Student: The target is an ATP-binding cassette domain-containing protein from Actinomycetes, and the site mixes aromatic rings with polar backbone groups. How can a nanobody cover the greasy surfaces while leaving the polar groups with hydrogen-bond partners?

The target sequence is: MPVELTALGHRFGSEPWLFRAMDFTFREGAVYALTGPSGSGKSTLLGILAGWIAPTEGSVVTRRDRSATWVFQNPHGVPGRSALDHVALPRLARGAAPDVADEEARHLLDRFALGHVASREFRALSGGEAQRLMLARAIASDPEILLIDEPTAQLDPTTGDTVNAVIGELSRDDTVVIVATHDTRTRDACSAVLDLGRFSPQVEE

The starting nanobody is: QLQLVESGGGLVQAGGSMRLSCAASRNINLYLMGWHRQAPGKQRELVAKILGGETSYADSVKGRFTISRDNTKNTVYLQMNSLKVEDTAVYYCAALASGLDGTYWGQGTQVTVSS

Tutor: We can compare each candidate with the template, meaning the best design so far. All structures and outcomes here are computed rather than measured, with each effect judged by comparing predicted interfaces. Numbering runs sequentially along each chain and follows no antibody scheme.

Student: What does L100N do in the binder's CDR3?

Tutor: It scores far below the starting design. Leucine rests against target L89, P90 and R137, and its backbone hydrogen-bonds to target T69. With asparagine, the binder has no reliable placement. A shorter, polar side chain probably suits this largely nonpolar patch poorly, and L100 stays.

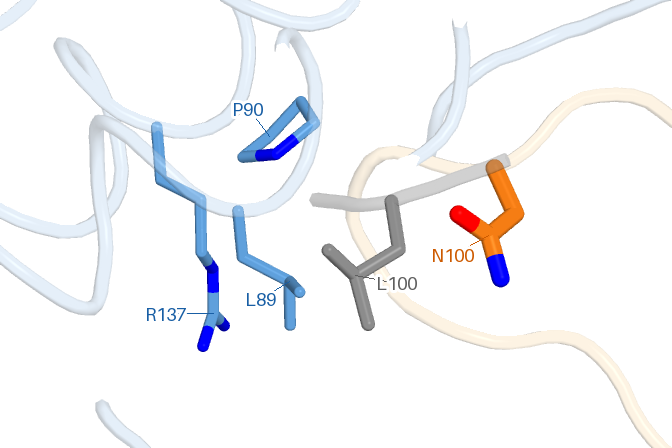
L100N beside target L89, P90 and R137, with the old side chain in gray, the new one in orange and target residues in blue. In every panel, a dashed line is a polar contact in that particular model; the text goes by what most predictions agree on, which may be fewer bonds.

Student: And G102F, in the same loop?

Tutor: Predicted affinity falls, so glycine remains. It only grazes target A68, and the phenylalanine candidate has no trustworthy pose from which to read contacts. The loop may lack room for a ring, or it may need glycine's backbone freedom.

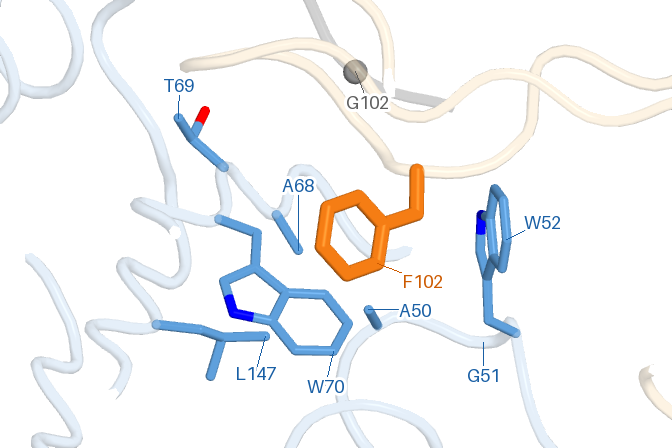
G102F laid onto the template's pose, near target W52, A68, T69 and W70.

Student: How does L32M in CDR1 fare?

Tutor: It comes out ahead in the prediction and becomes the template. Leucine touches target W52 and F72, while methionine reaches W70 as well. Its longer, flexible chain and polarizable sulfur plausibly fit better among the rings. The gain comes even though binder L30 loses contact with target H76, and the binder's L100 backbone loses its bond to target T69.

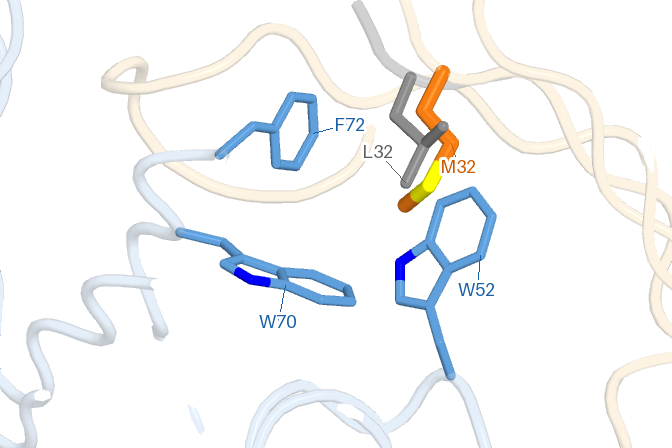
L32M among target W52, W70 and F72.

Student: What about G34D, also in CDR1?

Tutor: That is computed to be strongly unfavorable and is set aside. Glycine lies just within reach of target W52, and with aspartate no dependable complex emerges. I infer that a carboxylate is hard to accommodate beside the indole ring, because of its bulk, its need for water, or both.

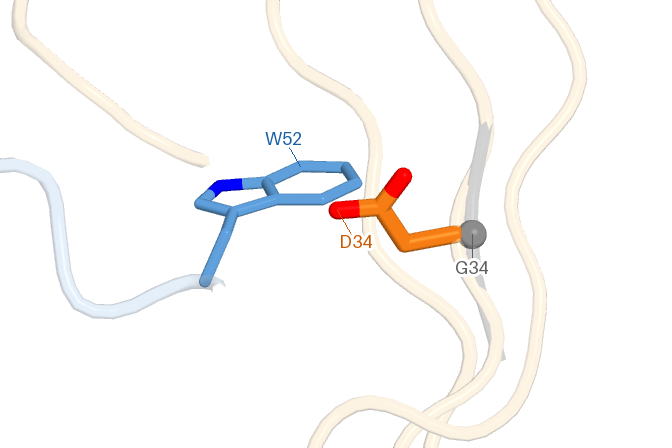
G34D superimposed on the template's pose, beside target W52.

Student: In CDR2, what happens with K49F?

Tutor: Predicted affinity is lower, and lysine stays. It makes only marginal contact with target W52, whereas phenylalanine lies against both W52 and I53. The added packing doesn't explain the result, and it shows that more contact need not mean a better design.

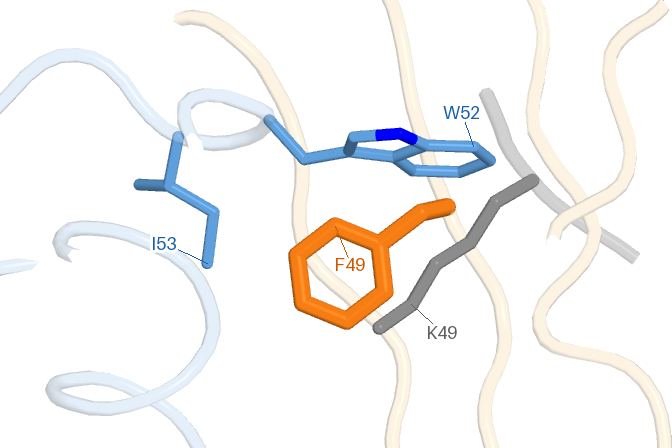
K49F with target W52 and I53.

Student: How does A95P in CDR3 compare?

Tutor: It comes out far behind in the prediction and is dropped. Alanine scarcely meets target W52, yet the proline candidate cannot be placed with confidence. Proline removes a backbone NH and restricts the chain, which might displace binder A94 and L96, both of which sit against that tryptophan.

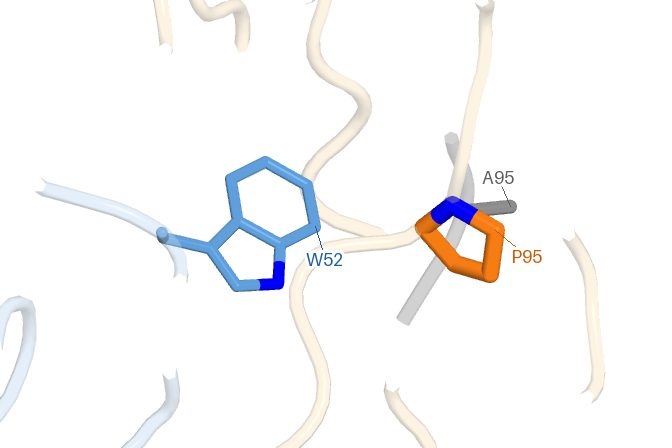
A95P overlaid on the template's pose, near target W52.

Student: What follows from T103I, further along CDR3?

Tutor: Predicted affinity rises sharply, so the template now carries L32M+T103I. Threonine both touches target W52 and hydrogen-bonds to it. Isoleucine gives up the bond and keeps the packing, which suggests that nonpolar cover for the ring is worth more here. Binder framework residue R44 also gains a bond to the backbone of target G51 and contact with target A54, which may contribute.

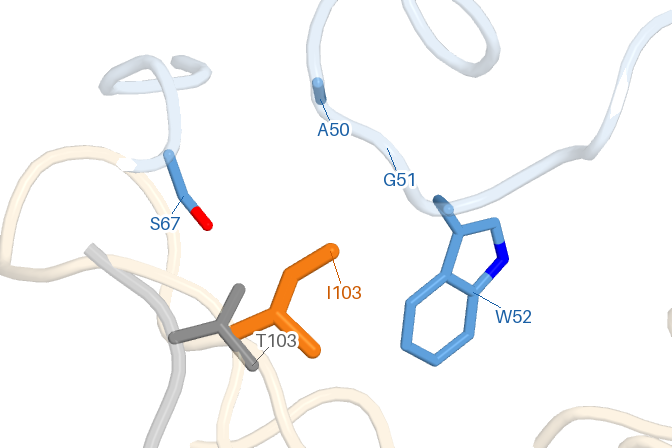
T103I with target A50, G51, W52 and S67.

Student: And G102Y?

Tutor: It scores far below the new template. Glycine's faint contact with target A68 gives way to an uncertain pose. Both aromatic substitutions lose here, consistent with a need for a small or flexible residue, so glycine is kept.

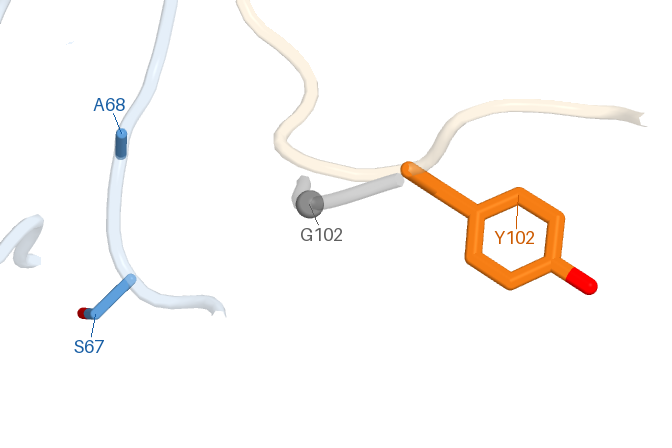
G102Y near target S67 and A68.

Student: What does A95D do?

Tutor: Predicted affinity falls steeply, and alanine stays. It just brushes target W52, while the aspartate candidate has no reliable pose. Since proline and aspartate both lose, this position may support the loop's shape in a way that its direct contacts don't reveal.

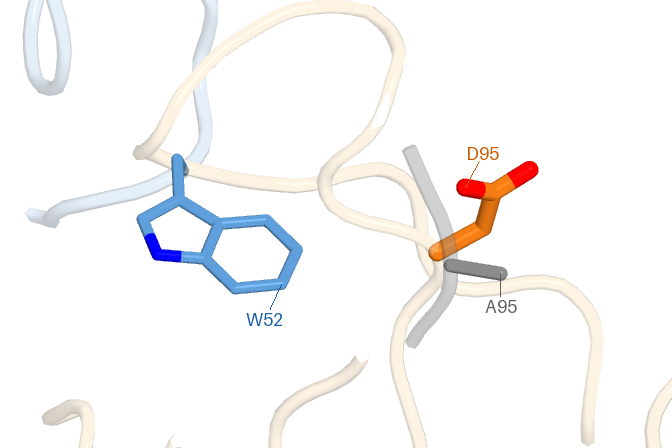
A95D laid onto the template's pose, beside target W52.

Student: Back in CDR1, how about L30I?

Tutor: It scores about level with the template, which keeps leucine. Either isomer lies against target G77 and V78, so this spot seems indifferent to where the chain branches. Binder R44 loses contact with target A54 at no evident cost.

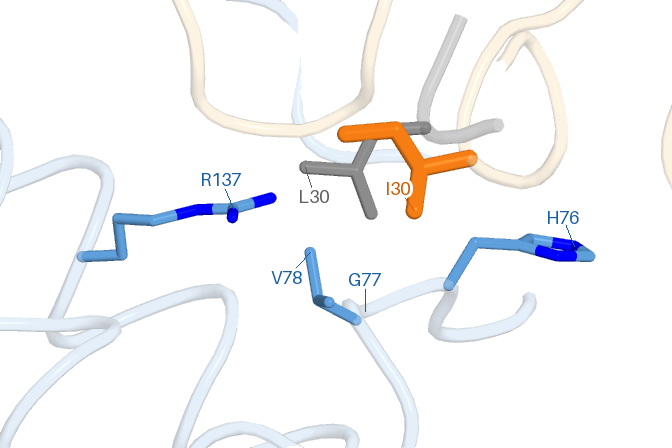
L30I with target H76, G77, V78 and R137.

Student: And L51I in CDR2?

Tutor: Predicted affinity is essentially unchanged, and the template stands. Both side chains cover target F72 and H76, apparently about equally well. The binder's L100 backbone regains its bond to target T69 without a clear benefit.

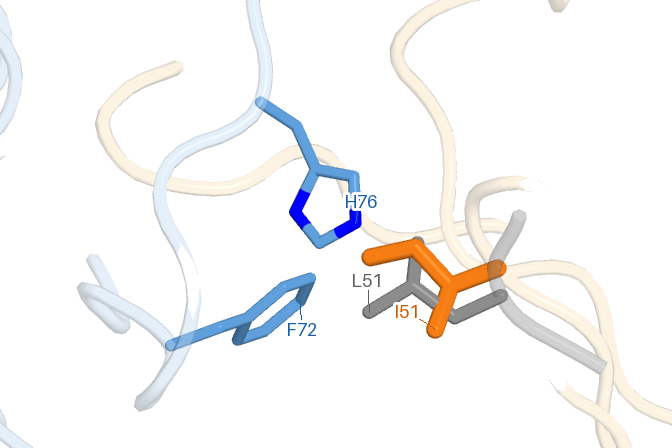
L51I against target F72 and H76.

Student: What does L100N do on the present template?

Tutor: It comes out far behind in the prediction here too. In this template, leucine leans on target R137. Asparagine instead touches target S67 and hydrogen-bonds to it and to the backbone of target S141. Bonds also form from binder E54 to target N74 and from the binder's G99 backbone to target T69.

Meanwhile, binder R44 lets go of target G51 and A54, and binder L96 leaves target F72. The new polar contacts apparently cannot repay those losses, so leucine is retained.

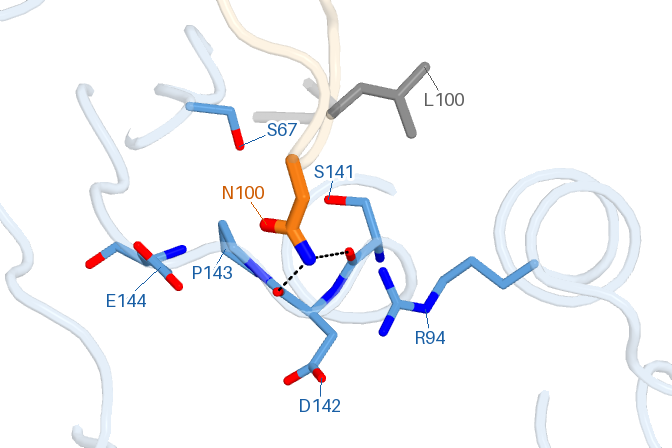
L100N with the template laid onto the new pose, near target S67, S141 and D142.

Student: What about its neighbor, with G99I?

Tutor: That substitution is computed to be highly unfavorable and is left out. Glycine makes a backbone-to-backbone hydrogen bond with target W70, and isoleucine leaves the binder without a credible placement. A branched side chain probably obstructs the close approach of the two backbones.

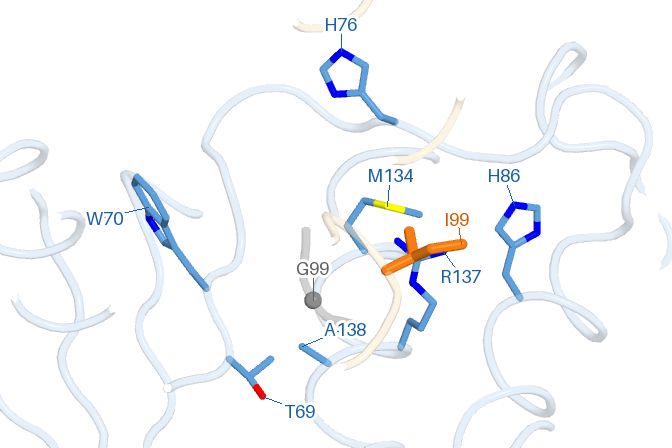
G99I overlaid on the template's pose, near target T69, W70, R137 and A138.

Student: How does S98M fare in that loop?

Tutor: Predicted affinity is much lower, so serine stays. It touches target F72 and hydrogen-bonds to that residue's backbone, while its own backbone bonds to target R137. Methionine lies against target W70, F72 and R137 but makes neither bond. Binder G99 also loses its bond to target W70, and binder R44 its contact with target A54. The extra bulk seems to disrupt a close polar fit.

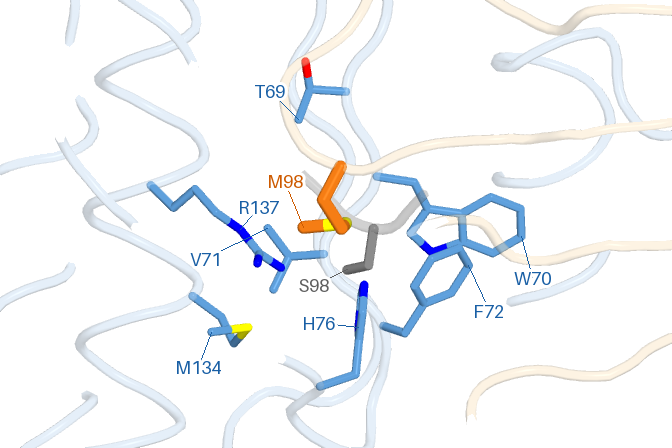
S98M among target W70, V71, F72 and R137.

Student: And N29D in CDR1?

Tutor: It scores above the template and is carried forward. Asparagine has no persistent target contact in that template, whereas aspartate's backbone bonds to target H76, as asparagine's does in the starting design. The binder's G99 backbone also gains a bond to target R137. Both bonds use the binder's main chain, so the carboxylate may act indirectly, perhaps by settling the loop.

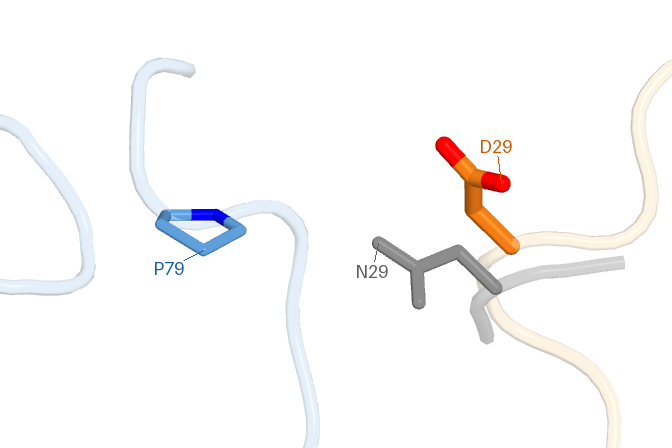
N29D near target P79.

Student: With that in place, what does G34D do?

Tutor: Predicted affinity again falls a long way, and glycine is kept. Its light touch on target W52 is replaced by a pose too uncertain to interpret. The same result on two templates suggests a local problem with size or charge.

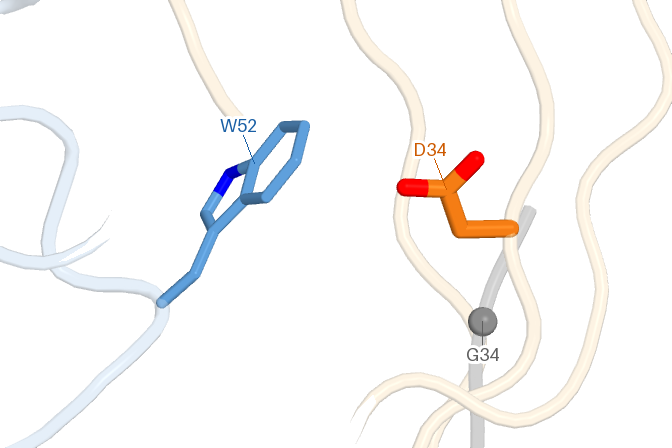
G34D beside target W52.

Student: Which design is best overall?

Tutor: N29D+L32M+T103I, which scores far above the start and has a confidently predicted interface.

Its sequence is: QLQLVESGGGLVQAGGSMRLSCAASRNIDLYMMGWHRQAPGKQRELVAKILGGETSYADSVKGRFTISRDNTKNTVYLQMNSLKVEDTAVYYCAALASGLDGIYWGQGTQVTVSS

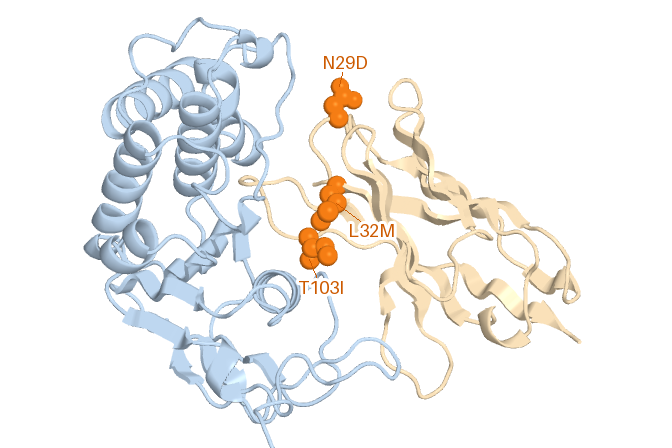
The whole final complex, with the target in pale blue, the binder in pale orange and the side chains of N29D+L32M+T103I as orange spheres.

Student: So what does this target want from a binder?

Tutor: The predictions favor nonpolar cover for target W52, W70 and F72. Binder M32 and L96 span this aromatic patch, while binder H36, L46, K49, A94 and I103 gather around target W52. In the binder, methionine is preferred to leucine at 32, and isoleucine to threonine at 103. Leucine at 100 suits the patch formed by target L89, P90 and R137, and either leucine or isoleucine serves at binder positions 30 and 51.

They also favor small residues where hydrogen bonds draw the chains together, with binder S98 and G99 meeting the target backbone at F72 and W70. Aspartate is preferred to asparagine at binder position 29, and framework Q43 and R44 add bonds to the target's loop backbone.

The changes to avoid in the binder, according to the predictions, are bulk at 98 or 99, aromatic rings at 49 or 102, aspartate at 34 or 95, proline at 95 and asparagine at 100. Even small residues that hardly meet the target, such as binder G34, A95 and G102, appear worth preserving.